# Reading a minibinder's interface with the ferric uptake regulation protein

The starting design is an 80-residue minibinder, modelled with its second helix, the following loop and its first strand against the bacterial ferric uptake regulation protein.

Target sequence: MIDMQKMRMTKQRQLILEELQKVTSHPTADEIYHMVRRKMPKISLGTVYRNLEILSSCGVIWKVSVGGTQKRFDGNINPHSHVRCGSCGRVDDVHIKPEKSVNLQAQLLTDYKIIGHHVEFLGICPQCNHSGKEKMS

Starting design: MRAFLESLGLDPEVIEYLLDDYLDVREYPELLDFPYNVVVEDEYITAIANIDLREDGTLYFEMDYEENGKSSHYTYEEPL

Here is the predicted structure of the unmutated complex.
Amino acid sequence: MIDMQKMRMTKQRQLILEELQKVTSHPTADEIYHMVRRKMPKISLGTVYRNLEILSSCGVIWKVSVGGTQKRFDGNINPHSHVRCGSCGRVDDVHIKPEKSVNLQAQLLTDYKIIGHHVEFLGICPQCNHSGKEKMS
Amino acid sequence: MRAFLESLGLDPEVIEYLLDDYLDVREYPELLDFPYNVVVEDEYITAIANIDLREDGTLYFEMDYEENGKSSHYTYEEPL
Repeated sequence: MIDMQKMRMTKQRQLILEELQKVTSHPTADEIYHMVRRKMPKISLGTVYRNLEILSSCGVIWKVSVGGTQKRFDGNINPHSHVRCGSCGRVDDVHIKPEKSVNLQAQLLTDYKIIGHHVEFLGICPQCNHSGKEKMS
Repeated sequence: MRAFLESLGLDPEVIEYLLDDYLDVREYPELLDFPYNVVVEDEYITAIANIDLREDGTLYFEMDYEENGKSSHYTYEEPL
């Protein structure tokens, strides 16, 4: 396990982190790649993946694995919850405090040592929920 | 590795991209699969490199470099 030791901050890694910190949409690696290419056009998708692995392994960003299909990345490491749109799959932040009693309740129901939990709400994002508007959907 | 890449006369920007990947391989070998592939390209150049970590701890760097239709092949190795 990689500890939170000093990390060498390359120009590539710094740009990736900066772009990720500007958004709350929790982009995929591919979306991050397109964001970063505007400033570093020679960067490859493989390089973006490598940097995201290093950043997440050192705890500077989070991999958002809730929902399970495609990895998304969150540049906000403060505790918070997420909501996933059941229609389009986008993931956004929900700033609700974790409730530790959920861990204690779960501990009574499993042989696992409970070390934490994540909350994912399921909802419909505003874009998918808009219907009947005169403008584009 | 920097001195080696600079001795090849490559575009300084390409050197920085290659070096960033190479140094990450040195610092975080346990996070990466080997052989590790690196690609740097634009409309003028293509650099495709593979970095392999041998069981004896040697890092082996191999690159195919193409610029304006001219192709070159380079190798470099050093201990991890």

On the binder's helix, D21, D24 and E27 pair with arginines among the target's R8, R13 and R50, while Y17 lies against target M40, K42 and I43. In the loop, binder Y28 and L31 cover target I2 and I54. On the strand, binder Y36 hydrogen-bonds to target R50, and D42 pairs with target K42.

Every structure and binding effect here is computed, not measured. Each variant alters the binder of the best design so far and is compared with that design.

## Variant 1

Problem: What follows from Y to F at position 17, Y to E at 28 and L to P at 31?

Solution: The variant is predicted to weaken binding greatly, and no reliable pose emerges. Glutamate puts a charge where binder Y28 covered target I2 and I54, and proline constrains the same loop. Either could outweigh the helix's lost hydroxyl.

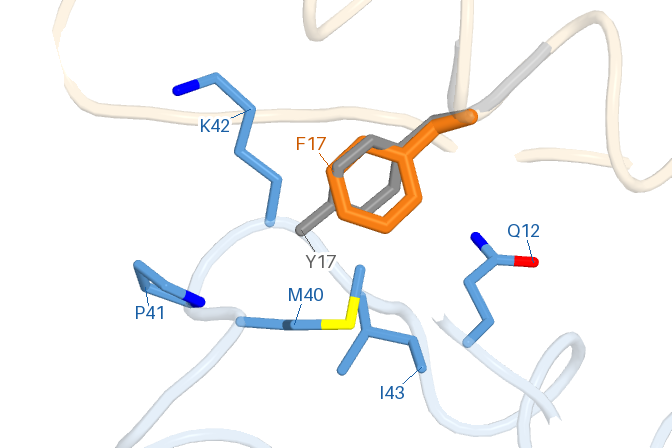
Y to F at 17, overlaid on the earlier pose near target M40, K42 and I43, with the old side chain gray, the new orange and target residues blue. Here and below, any dashes link polar atoms that lie close in one sampled model; some don't hold up in repeat predictions, and the text doesn't count them.

## Variant 2

Problem: How does the binder fare with Y to M at position 17, Y to I at 36 and D to Y at 52?

Solution: These substitutions are strongly favored by the calculation and are carried forward. Binder M17 keeps contact with target K42 and I43, perhaps fitting more easily than a rigid ring. I36 gives up the hydrogen bond to target R50 and rests on target G46, while Y52 makes no lasting contact. Binder D11 and D20 gain salt bridges to target K42 and R8 respectively, though E13 loses its own. No single substitution can be credited.

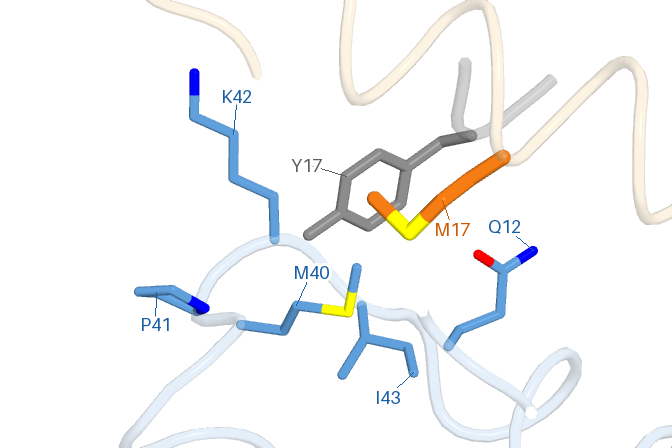
Y to M at 17, with target M40, K42 and I43.

## Variant 3

Problem: What about M to S at position 17, Y to M at 28 and N to S at 37?

Solution: The set is predicted to be very damaging. The binder shifts, and S17 hydrogen-bonds to target Q12 instead of lying against K42 and I43. Binder M28 keeps target I54 but trades I2 for M7, while S37 only grazes target R50. Lost nonpolar contact at 17 is a plausible cause.

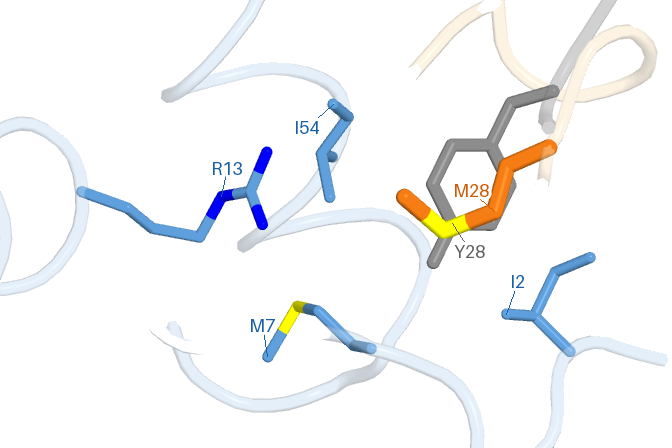
Y to M at 28, with target I2, M7 and I54.

## Variant 4

Problem: What is the effect of L to I at position 31, L to M at 32 and D to A at 42?

Solution: The calculation disfavors this variant. Binder I31 reaches target I2 but leaves I54, and M32 keeps leucine's partners. Alanine removes the strand's salt bridge to target K42, which may explain the decline.

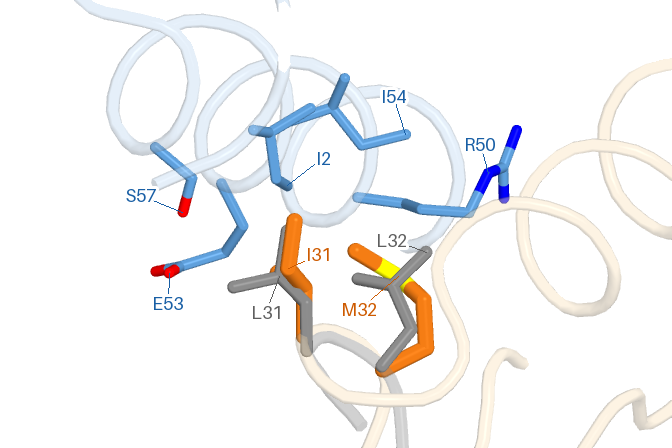
L to I at 31 and L to M at 32, with target I2, R50, I54 and S57.

## Variant 5

Problem: What comes of D to E at position 21, L to F at 32 and V to I at 39?

Solution: The variant is predicted to strengthen binding and becomes the best design so far. Binder E21 preserves the hydrogen bond to target T47 and the salt bridge to R50. F32 offers target R50 and I54 a broader surface than leucine, and I39 has no stable partner. The contacts change too little to explain the gain clearly.

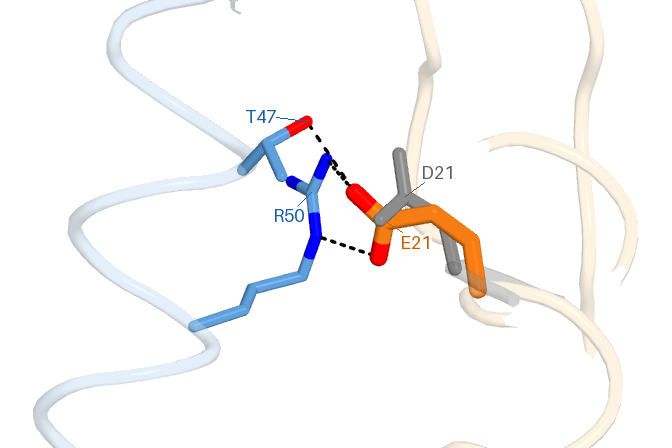
D to E at 21, with target T47 and R50.

## Variant 6

Problem: Where do D to T at position 11, D to S at 20 and Y to W at 28 lead?

Solution: They are predicted to destabilize the complex sharply. Binder T11 and S20 give up salt bridges to target K42 and R8 respectively, although S20 makes a backbone hydrogen bond with R8. W28 spreads over target I2, M7 and I54, apparently without making up for the lost charges.

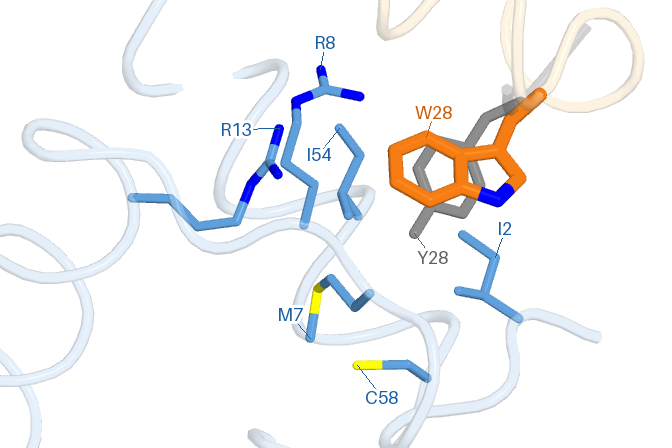
Y to W at 28, with target I2, M7 and I54.

## Variant 7

Problem: What happens with V to A at position 14, E to Q at 27, L to R at 31 and N to F at 37?

Solution: Predicted binding is far weaker, and the binder's placement is uncertain. Q27 lacks the charge that paired with target R8, and A14 offers less surface to target K42. Binder R31 brings a positive charge to target I54, probably a poor match.

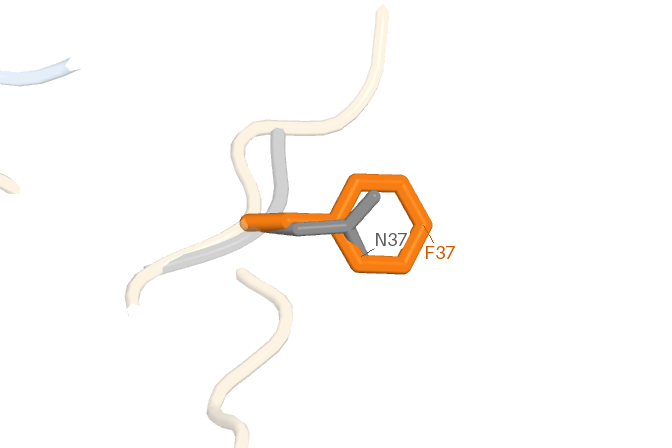
N to F at 37, overlaid on the earlier pose, with no target residue near enough to draw.

## Variant 8

Problem: How do S to E at position 7, L to D at 23, E to R at 27 and F to E at 32 compare?

Solution: The calculation heavily disfavors them and settles on no pose. Binder R27 could repel target R8, glutamate's former partner. D23 and E32 replace nonpolar side chains that lay against target R8 and I54 respectively.

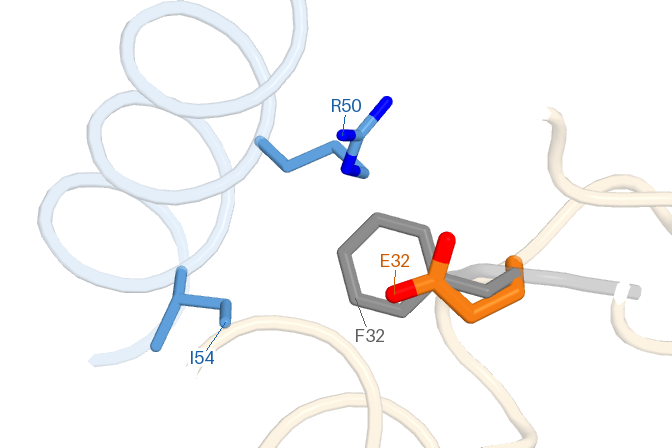
F to E at 32, overlaid on the earlier pose near target R50 and I54.

## Variant 9

Problem: What results from M to Y at position 17, E to D at 21, I to Y at 36 and N to E at 50?

Solution: The combination is predicted to be highly damaging, leaving no dependable model. The first three substitutions restore starting residues, dropping binder M17 at target K42 and I36 at target R50. Binder position 50 had no regular contact, so the contacts do not explain a loss this severe.

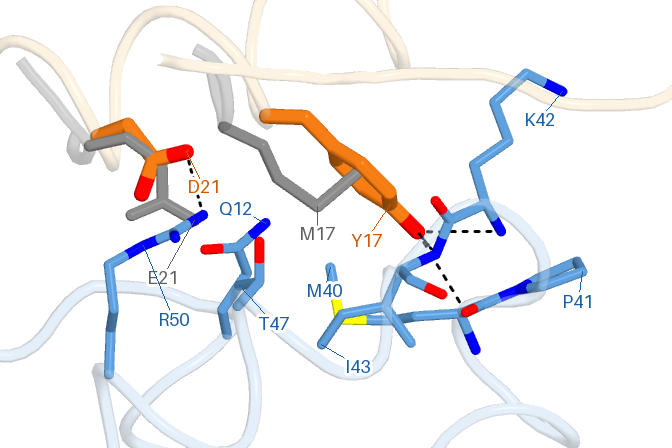
M to Y at 17 and E to D at 21, with target K42, I43, T47 and R50.

## Variant 10

Problem: What do E to R at position 13, D to E at 20, L to A at 23 and E to F at 41 do?

Solution: They are predicted to weaken binding markedly, with no clear docking position. Binder R13 adds positive charge near target K42, and A23 shortens a side chain that supported target R8. E20 keeps its charge but may not reproduce aspartate's fit with target R8, T10 and Q12.

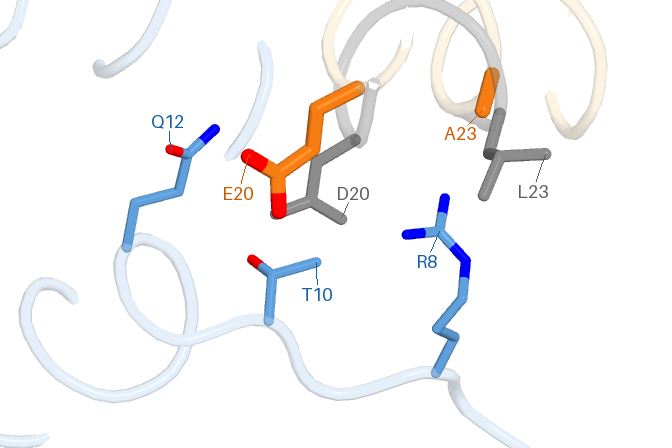
D to E at 20 and L to A at 23, with target R8, T10 and Q12.

## Variant 11

Problem: What about L to W at position 23, L to Y at 31 and E to Y at 41?

Solution: This variant is strongly disfavored, and its modelled pose is unreliable. The leucines lay against target R8 and against I54 and S57, where large rings may crowd the interface. Binder E41 had only brushed target K42.

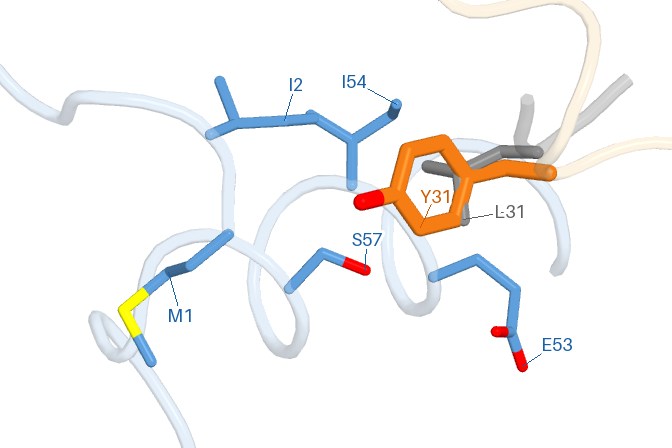
L to Y at 31, with target I2, I54 and S57.

## Variant 12

Problem: How does the complex respond to E to L at position 13, E to Q at 21 and L to V at 31?

Solution: It is predicted to be greatly destabilized, and its arrangement is unresolved. Binder Q21 could still hydrogen-bond to target T47 but cannot form a salt bridge with R50. L13 removes another negative charge, and the shorter V31 may fall short of target I54.

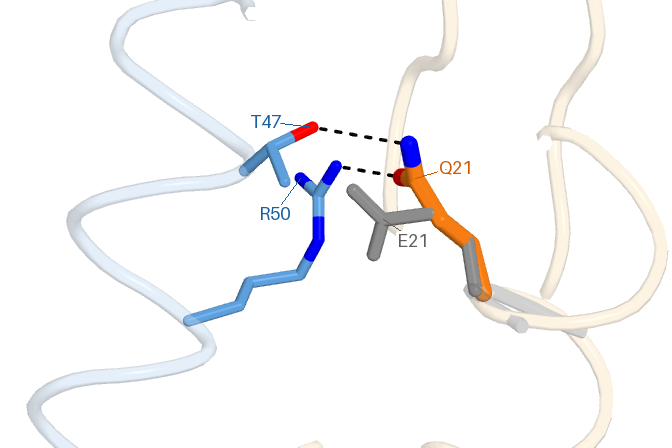
E to Q at 21, with target T47 and R50.

## Variant 13

Problem: What follows from E to W at position 21, L to E at 23 and N to E at 37?

Solution: The calculation predicts much weaker binding and cannot place the binder with confidence. Tryptophan replaces the acid that engaged target T47 and R50. The new glutamates near target R8 and R50 do not compensate, suggesting that where a charge sits matters.

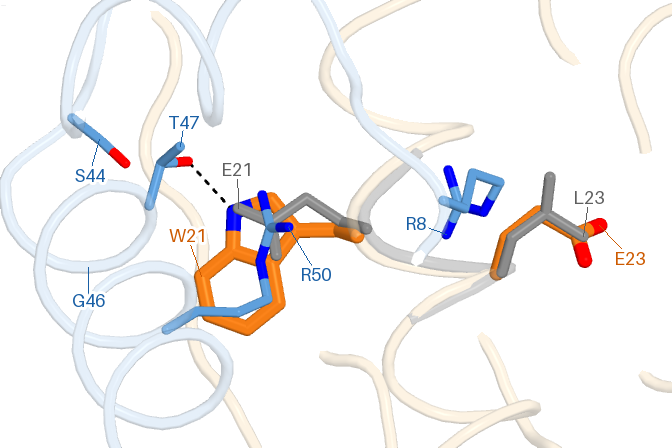
E to W at 21 and L to E at 23, with target R8, T47 and R50.

## Variant 14

Problem: What is the effect of E to Q at position 16, E to D at 21, E to A at 41 and I to M at 45?

Solution: The set is predicted to be advantageous and is kept. Binder A41 forms a backbone-to-backbone hydrogen bond with target K42, and M45 settles against that lysine, whose salt bridge passes from binder D11 to E13. D21 retains target T47 and R50, while Q16 stays off the interface. Closer enclosure of the lysine may underlie the gain.

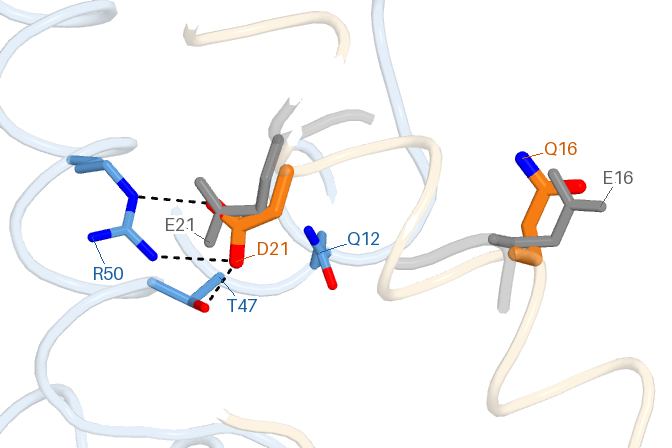
E to D at 21 and E to Q at 16, with target Q12, T47 and R50.

## Variant 15

Problem: What comes of E to A at position 13, D to K at 20 and Y to F at 28?

Solution: They are predicted to be severely damaging, and no convincing complex forms. Binder A13 cannot pair with target K42, and K20 faces target R8 with a like charge. These seem likelier causes than F28, which keeps the ring that covered target I2 and I54.

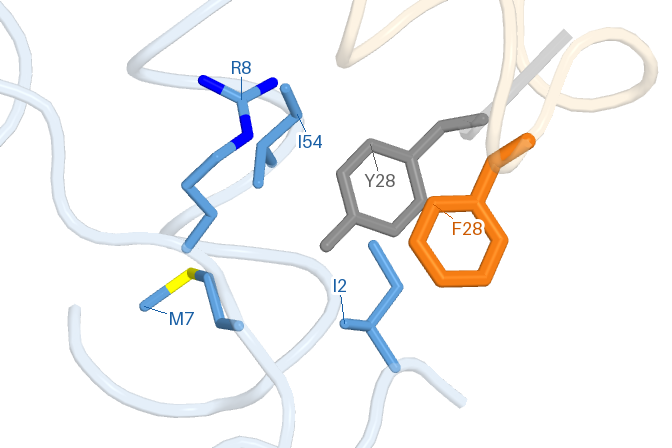
Y to F at 28, overlaid on the earlier pose near target I2 and I54.

## Variant 16

Problem: What happens with D to Y at position 21, L to H at 31 and F to A at 32?

Solution: The variant is heavily disfavored by the calculation, its pose left in doubt. Binder Y21 removes the charge paired with target R50, while H31 and A32 probably cover target I54 poorly.

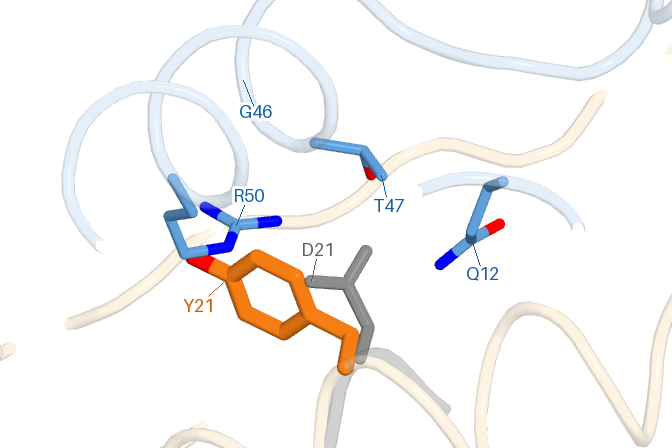
D to Y at 21, overlaid on the earlier pose near target T47 and R50.

## What this target wants

Variant 14 is the best overall, with a confidently modelled interface and predicted binding far stronger than the start's.

Final design: MRAFLESLGLDPEVIQMLLDDYLDVREYPELFDFPINVIVADEYMTAIANIYLREDGTLYFEMDYEENGKSSHYTYEEPL

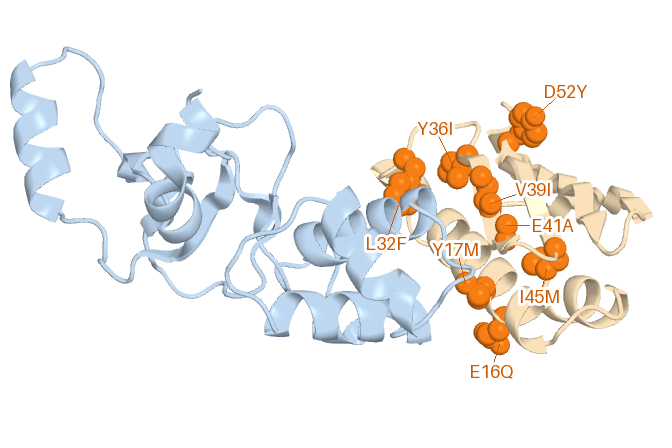
The final complex, with the target pale blue, the binder pale orange and side chains that differ from the start as orange spheres.

The predictions favor acids facing the target's basic residues: binder D20 at R8, D24 at R8 and R13, aspartate or glutamate at 21 for T47 and R50, and E13 and D42 at K42. They also favor nonpolar side chains around target K42, from binder V14, M17, V40 and M45, with a backbone hydrogen bond from A41. Binder L23 supports target R8, I36 lies on target R50, and the loop's Y28, L31 and F32 cover the patch around target I54.

Because substitutions came in groups, individual preferences remain inferences. The calculations argue against neutralizing or reversing the interface acids, shrinking position 17 to serine, putting large rings at 21 or 23, and placing charges on the loop's nonpolar face.